# Mutating a nanobody against the quinol monooxygenase YgiN

The target was quinol monooxygenase YgiN from Nannocystis.

Target sequence: MTTAHDHVHVVATLQAHPDHVAELAALLGELARTSRKQPGNLRFDVHQQSSNPNQLITIEHWDGPASVDAHMTSPHVGEVLGKLGPLLAAPPQIVRYSQIA

Starting nanobody: DVQLVESGGGLVQPGGSLRLSCAASGFTFRDYYIGWFRQAPGKEREFIGAISWRFGTKFYAVSVKGRFTISRDNSKNTLYLQMNSLRPEDTAVYYCAAWDIGYSPNGEADYWGQGTLVTVSS

Backbone model:
Amino acid sequence: MTTAHDHVHVVATLQAHPDHVAELAALLGELARTSRKQPGNLRFDVHQQSSNPNQLITIEHWDGPASVDAHMTSPHVGEVLGKLGPLLAAPPQIVRYSQIA
Amino acid sequence: DVQLVESGGGLVQPGGSLRLSCAASGFTFRDYYIGWFRQAPGKEREFIGAISWRFGTKFYAVSVKGRFTISRDNSKNTLYLQMNSLRPEDTAVYYCAAWDIGYSPNGEADYWGQGTLVTVSS
């Protein structure tokens, strides 16, 4: 049972190695498509920073903490994380938010 | 009780190699990154590399990719940093650190070791 105040928004920040931006973007596009099919996913969008093309973010909306936790521990996220390593200059920074307005 | 203990620092000549160890204890590794940062005198702390413990995914900063390699020994809960082709600008105190996957309220690691000094000099 979930309510609107239980919803979780997530922003993940990804720093690409300069030579791998296009590959990172393609992989995140695949992740977005599969993540939108996950139980409890309400939104999963990928954006590129306007003045730093090496930085991409996800903007995510989930119906509760359990859905986010299930997503983060799922085999498909594990597979994507394995492919991300060579493309990134740092681990993804993942931050959860509650909507206030 | 989480502990991270670094060892293996020392004096090395430019072009040389050195291997650092980080012994980790006191936490489950399932949902953690563990890795290395360094801080040279007068500079900000710099991310070097990390591994996602559960999946083994490795990440390297641009400055060290191709020269430094992270590995681990699961039987000893130990993380290694192999540093090759060392340069004077690699001189720093090297810290082992750990942080939770998915939680980063301040963008800093949750746990830090005390550091081990690496000096690269002729």

All structures and binding effects described here were computed, not measured.

## CDR2 and CDR1 around the target's Pro91

Round 1 mutated the binder's Phe59 to Tyr, in CDR2, where the phenyl ring lay against the target's Gly85, Leu88, Ala90, Pro91 and Pro92. Relative to the starting design, predicted affinity rose, and this variant became the parent, the design on which further mutations were made. Tyrosine touched the same residues. It preserved a flat ring suited to this nonpolar patch, but the contacts did not explain why the added hydroxyl helped.

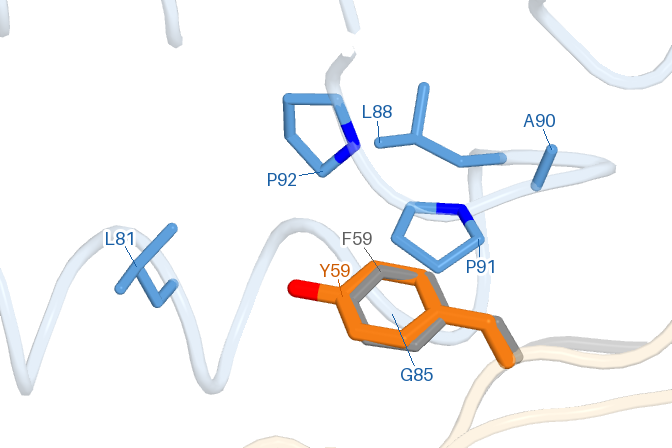
Phe59 to Tyr, with the old side chain in gray, the new one in orange and target residues, including Gly85, Leu88 and Pro91, in blue. These views use one predicted model apiece and draw its polar contacts as dashes; the text counts only contacts that most of the models share.

Round 2 changed Ala50 to Trp, at a CDR2 position that only grazed the target's Pro91. With this mutation, the predicted result was a large loss of binding, so the parent stayed. The variant could not be placed reliably on the target. A plausible reading was that an indole did not fit where a methyl group had been.

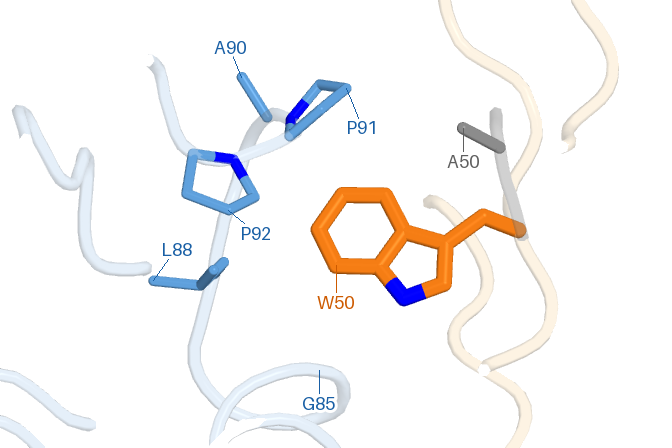
Ala50 to Trp, near the target's Leu88, Ala90, Pro91 and Pro92.

Round 3 took Tyr33 to Trp in CDR1, replacing a ring that rested on the target's Pro91. Following the mutation, the target was predicted to be bound far worse than by the parent, and Tyr33 was kept. No dependable binding mode emerged. Aromatic faces generally pair well with proline, but the larger ring may have been the wrong shape here.

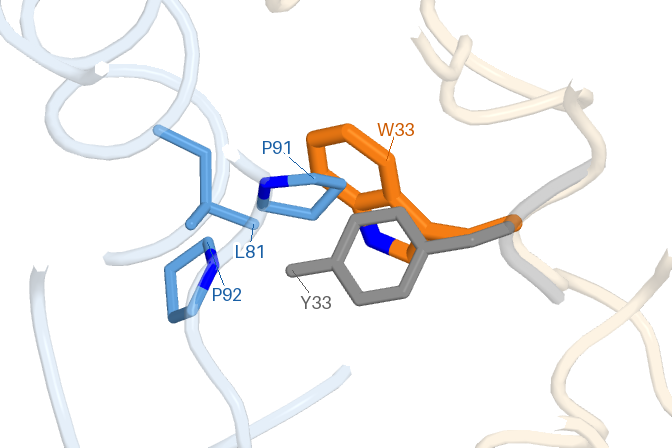
Tyr33 to Trp, laid onto the parent's pose beside the target's Leu81, Pro91 and Pro92.

Round 4 tried Tyr33 to Asn at the same contact with the target's Pro91. The computed outcome was a large loss of binding, and the mutation was dropped. Again the complex was too uncertain to read. A short polar amide probably could not cover the proline as a ring did.

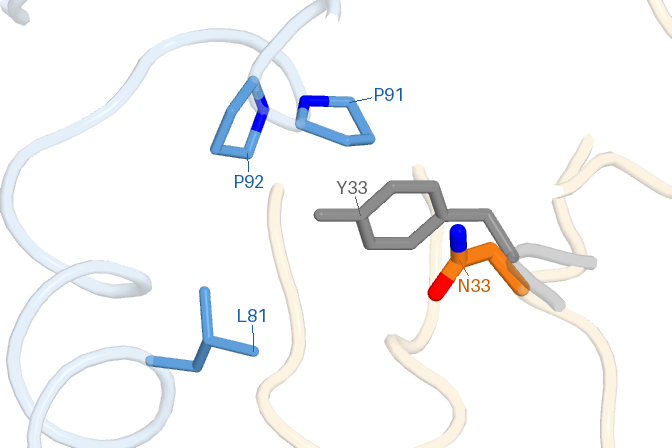
Tyr33 to Asn, superimposed on the parent's pose with the target's Leu81, Pro91 and Pro92.

## CDR2 along the target's helical surface

Round 5 mutated Thr57 to Trp in CDR2. The threonine sat against the target's Leu81 and Gly82 and hydrogen-bonded to the Leu81 backbone. Predicted affinity was about level with the parent's, so threonine stayed.

The binder shifted, with Trp57 hydrogen-bonding to the backbone of the target's Gly82 and lying over Gly85 and Pro86. The binder's Tyr33 gained contact with target Pro92, its Phe55 moved from target Gly78 to Gly82, and its Phe47 lost target Ala90. Its Tyr59 exchanged packing against target Gly85 for a hydrogen bond to that backbone. The gains and losses apparently cancelled.

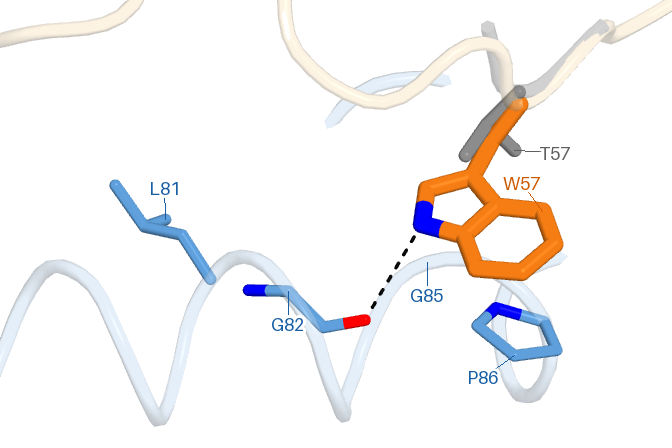
Thr57 to Trp, with the parent laid onto the new pose by the target's Leu81, Gly82, Gly85 and Pro86.

Round 6 changed the binder's Tyr59 to Ile, removing the ring that spanned the target patch from Gly85 to Pro92. The expected result was weaker binding, and the parent stood. Isoleucine kept most of the patch but missed Pro92. The binder's Tyr33 picked up that proline, while its framework Lys65 lost a hydrogen bond to the backbone of target Pro86. Hydrophobicity without the ring's reach seemed insufficient.

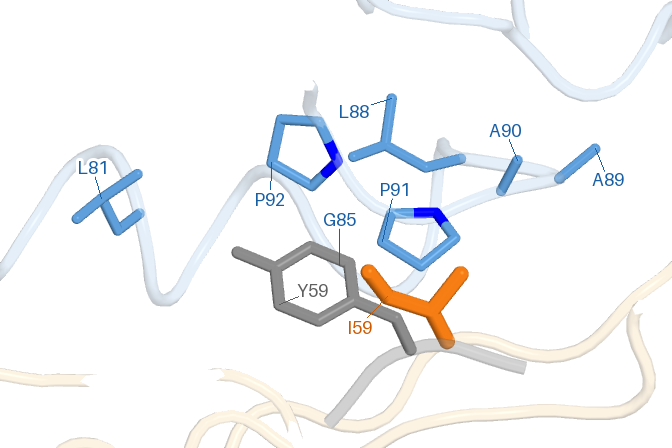
Tyr59 to Ile, among the target's Gly85, Leu88, Ala90, Pro91 and Pro92.

Round 7 combined two CDR2 mutations, Phe55 to Trp and Thr57 to Tyr. Phe55 had leaned on the target's Gly78 and Leu81, and Thr57 on Leu81 and Gly82. Following the pair, the target was predicted to be bound better, and both entered the parent.

Trp55 only brushed the target's Met72 and Thr73. Tyr57 kept contact with the target's Leu81 and Gly82 and hydrogen-bonded to the backbone of Gly78 instead of Leu81. In CDR3, Trp99 lost touch with target Pro91. Because the mutations came together, this round could credit neither alone.

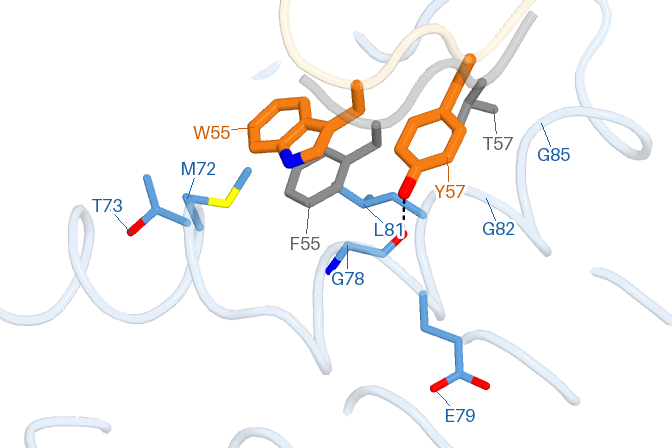
Phe55 to Trp and Thr57 to Tyr, with the target's Met72, Thr73, Gly78, Leu81 and Gly82.

## CDR3 by the strand, CDR2 by the helix

Round 8 mutated Tyr103 to Lys in CDR3, where the parent's ring made only glancing contact with the target's Gln93. The outcome was a predicted gain in binding, and Lys103 was carried forward. Lysine hardly touched Gln93 either, but the neighboring binder residue, Gly102, gained a main-chain hydrogen bond with the backbone of target Ile94. The benefit may therefore have been indirect, with a flexible, water-friendly side chain letting the loop settle against the strand.

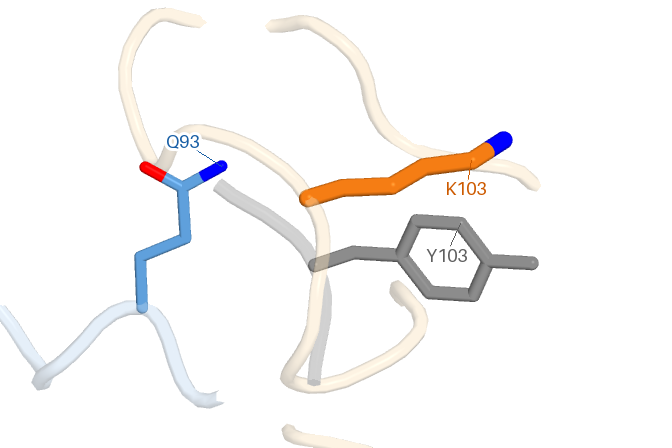
Tyr103 to Lys, next to the target's Gln93.

Round 9 returned the binder's Tyr57 to Thr. In this parent, the tyrosine lay on the target's Gly78 and Leu81 and hydrogen-bonded to the Met72 backbone. Relative to the parent, modelled affinity increased, and the reversion was kept.

Threonine only skimmed the target's Leu81, Gly82 and Gly85, but the binder's Trp55 now reached Leu81. The two large rings had perhaps been competing for one stretch of helix. Undoing half of a double mutation was informative: at least with Lys103 present, the predictions preferred Trp55 without its original partner.

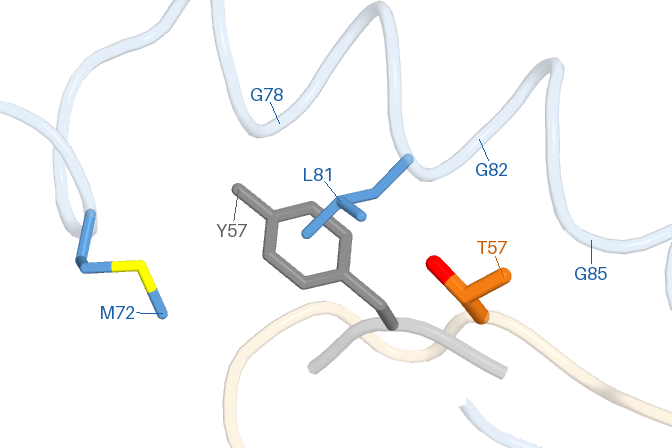
Tyr57 to Thr, alongside the target's Met72, Gly78, Leu81, Gly82 and Gly85.

## The proline pair and neighboring Gln93

Round 10 changed Tyr33 to Val in CDR1. By now this tyrosine covered the target's Pro91 and Pro92 and hydrogen-bonded to the Pro92 backbone. With valine, the predicted result was much weaker binding, so the parent was retained.

Val33 kept just a faint contact with target Pro91. The binder also lost the Lys65 contact with target His17, and the backbone hydrogen bonds from its Ile101 and Gly102 to target Ile94 and Gln93, respectively. Tyr33 thus appeared both to hold the prolines and to help position CDR3.

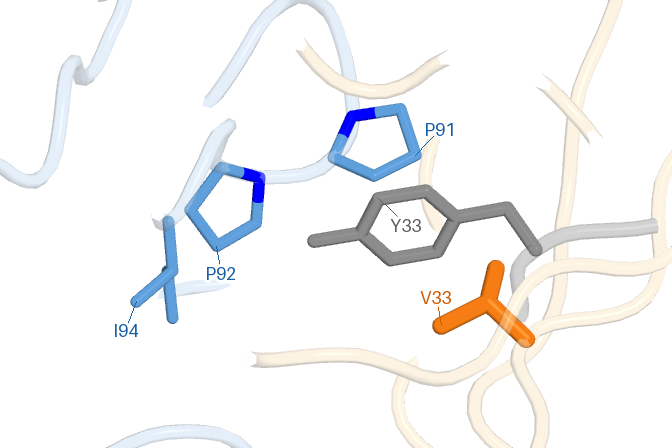
Tyr33 to Val, facing the target's Pro91, Pro92 and Ile94.

Round 11 took the binder's Ala50 to Val, at its marginal contact with the target's Pro91. After this mutation, the target was expected to be bound far less well, and alanine stayed. There was no trustworthy pose to inspect. Since valine and tryptophan both fared badly, the position probably had very little spare room.

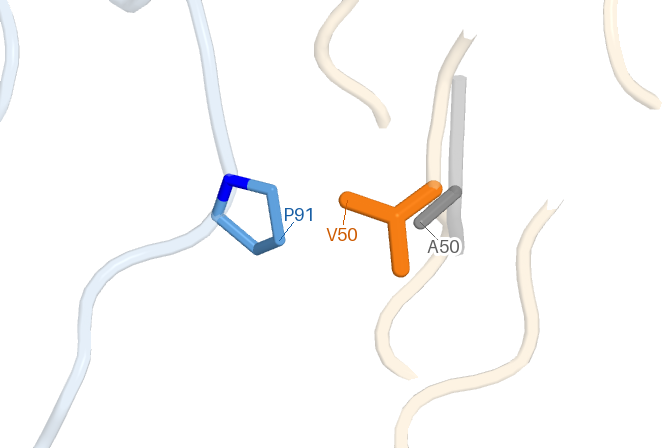
Ala50 to Val, placed on the parent's pose near the target's Pro91.

Round 12 mutated Ser104 to Gly in CDR3, where serine lightly brushed the target's Gln93. The computed outcome was no real change in binding, and the parent kept serine. Glycine made similarly slight contact, suggesting that this hydroxyl contributed little.

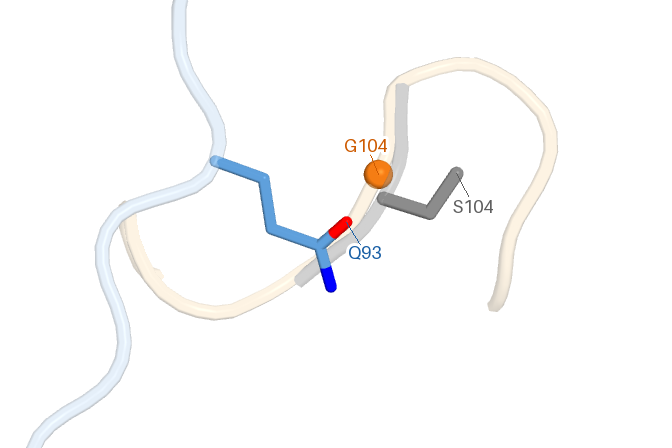
Ser104 to Gly, beside the target's Gln93.

Round 13 changed the binder's Tyr59 to Trp, on the target's Gly85, Leu88, Ala90, Pro91 and Pro92. Predicted affinity fell far below the parent's, and the mutation was discarded. Tryptophan touched the same patch, but the target's His17 lost both its hydrogen bond to the binder's Tyr60 backbone and its contact with the binder's Val62. The bulkier ring may have levered the adjoining framework away, a cost invisible in its own contacts.

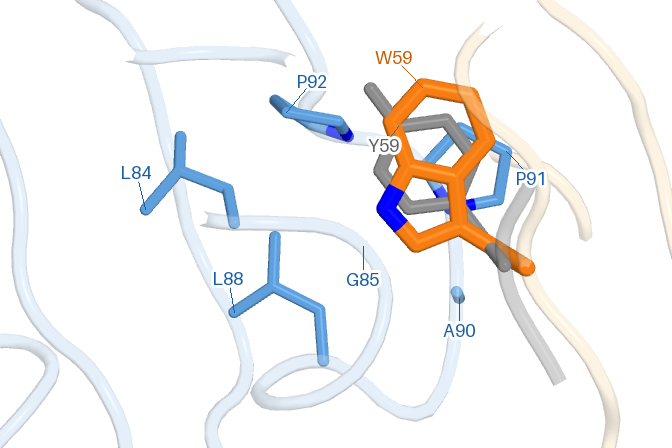
Tyr59 to Trp, with the target's Leu84, Gly85, Leu88, Ala90, Pro91 and Pro92.

## The CDR3 backbone and the target's Ile94

Round 14 mutated the binder's Gly102 to Val. Glycine's backbone had hydrogen-bonded to the target's Gln93 and to the main chain of Ile94. The modelled result was a severe loss of binding, so glycine remained.

Val102 instead touched the target's Met72 and made a backbone hydrogen bond to Arg96. The binder's Ile101 and Tyr33 lost their respective hydrogen bonds to target Ile94 and Pro92, and its Trp55 left Met72. Glycine allows backbone angles that a branched residue resists, so valine probably forced the loop out of alignment with the strand.

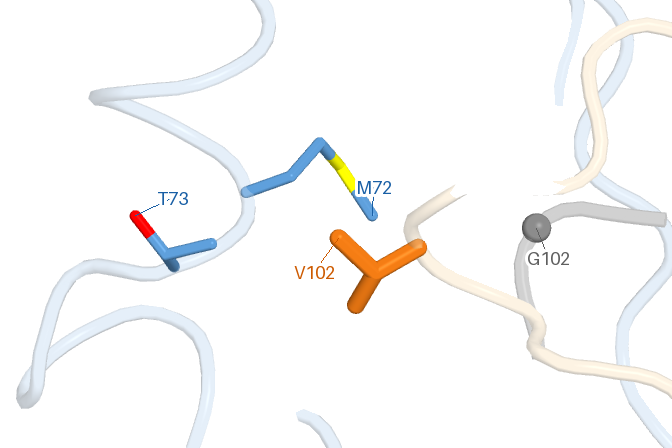
Gly102 to Val, with the parent overlaid on the new pose near the target's Met72 and Thr73.

Round 15 took Ile101 to Trp in CDR3. Isoleucine both nestled against the target's Ile94 and paired with it backbone to backbone. Following the mutation, the target was predicted to be held much more weakly, and the parent was unchanged. The hydrogen bond survived, but the packing disappeared. The compact aliphatic side chain seemingly supplied a fit that the broad indole could not.

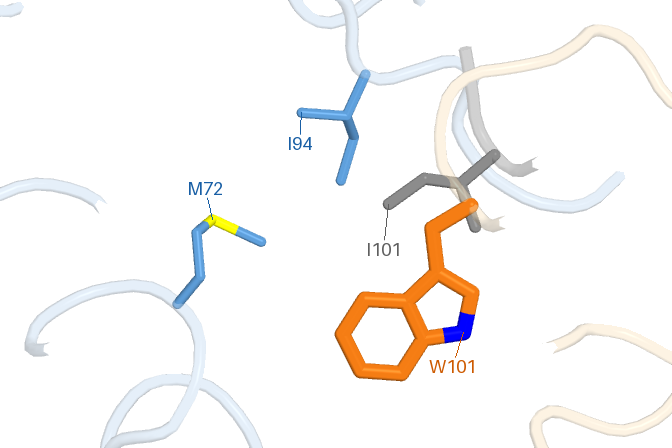
Ile101 to Trp, by the target's Met72 and Ile94.

## CDR1 and CDR2 across the prolines and helices

Round 16 changed the binder's Tyr59 to Leu, again on the target patch around Leu88 and the prolines. The outcome was a large predicted loss of binding, and tyrosine was kept. No reliable arrangement of the complex was found. Taken with phenylalanine, isoleucine and tryptophan, this suggested a site shaped for a single flat ring.

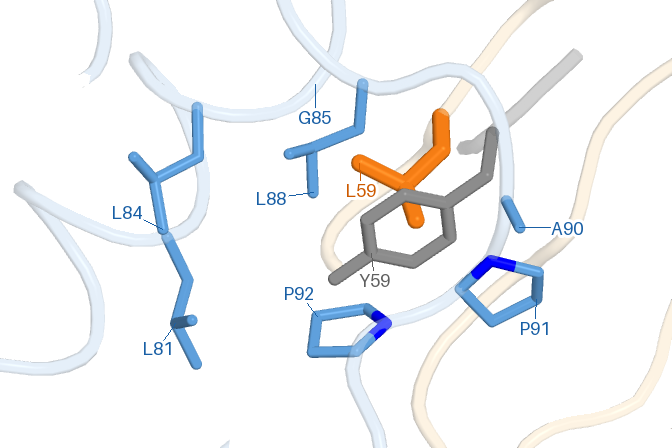
Tyr59 to Leu, amid the target's Gly85, Leu88, Ala90, Pro91 and Pro92.

Round 17 mutated the binder's Tyr33 to Asp, replacing its ring on the target's prolines and its hydrogen bond to Pro92. Relative to the parent, computed affinity dropped sharply, and the variant was set aside. Aspartate made no consistent target contact, and the binder's Ile101 and Gly102 lost the same hydrogen bonds as with Val33. A short, charged carboxylate was likely a poor match, since it could neither cover proline nor donate a hydrogen bond to a carbonyl.

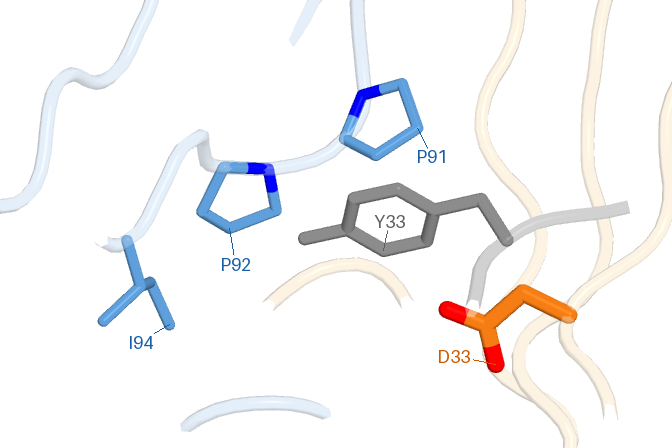
Tyr33 to Asp, opposite the target's Pro91, Pro92 and Ile94.

Round 18 tried Thr57 to Phe in CDR2, where threonine sat at the fringe of the target's Leu81, Gly82 and Gly85. The expected result was a loss of binding, so Thr57 stayed. Phenylalanine lay against the target's Gly78, Leu81 and Gly82, but the binder's Trp55 lost Leu81. As with Tyr57, a ring here seemed to gain contacts at its neighbor's expense. The tolerated Trp57 had involved a shifted pose and the smaller Phe55.

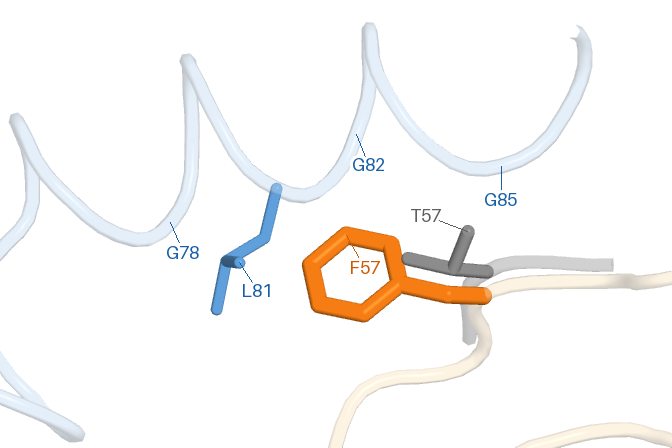
Thr57 to Phe, along the target's Gly78, Leu81, Gly82 and Gly85.

Round 19 changed Arg54 to Ser in CDR2, where arginine scarcely reached the target's Met72 and Thr73. Following the mutation, the target was predicted to be bound far worse, and arginine was retained. The variant had no well-defined placement, and the sparse contacts did not explain so large an effect. Arginine may have supported the loop's shape.

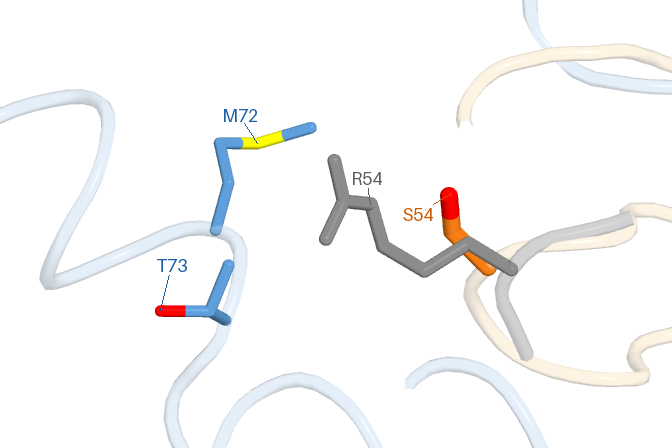
Arg54 to Ser, laid onto the parent's pose beside the target's Met72 and Thr73.

## The whole interface

The best design was the parent established in round 9: DVQLVESGGGLVQPGGSLRLSCAASGFTFRDYYIGWFRQAPGKEREFIGAISWRWGTKYYAVSVKGRFTISRDNSKNTLYLQMNSLRPEDTAVYYCAAWDIGKSPNGEADYWGQGTLVTVSS

It differed from the start by Phe55 to Trp, Phe59 to Tyr and Tyr103 to Lys. Its predicted binding was far better, and its interface was modelled with confidence.

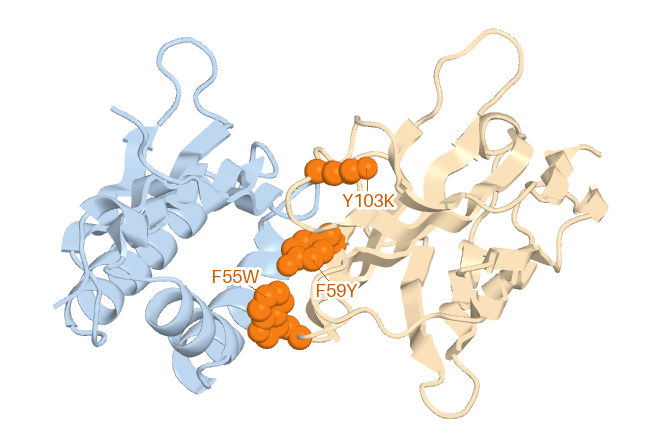
The final complex, with the target in pale blue, the binder in pale orange and the side chains that differ from the start as orange spheres.

The predictions favored a binder that held the target's Pro91 and Pro92 with tyrosines at positions 33 and 59. Tyr33 supplied a ring and a hydrogen bond to the target backbone, while Tyr59 extended across the target's Gly85, Leu88 and Ala90. The binder's Phe47 and Pro105 added to the packing around Pro91. On one flank, its framework Tyr60, Val62 and Lys65 met target His17, with Lys65 also bonding to the backbone of target Pro86.

Along the target strand at Gln93 and Ile94, the predictions favored backbone pairing through a compact hydrophobic Ile101 and a flexible Gly102, with lysine preferred over tyrosine at binder position 103. Position 104 accepted serine or glycine. Against the target's Met72, Gly78 and Leu81, they favored Trp55 with a small threonine beside it at 57.

The mutations to avoid, by these predictions, were tryptophan or nonaromatic residues at binder positions 33 and 59, added bulk at 50, 101 or 102, and a ring at 57 alongside Trp55. They also favored keeping Ala50 and Arg54, where slight contact with the target did not mean freedom to mutate.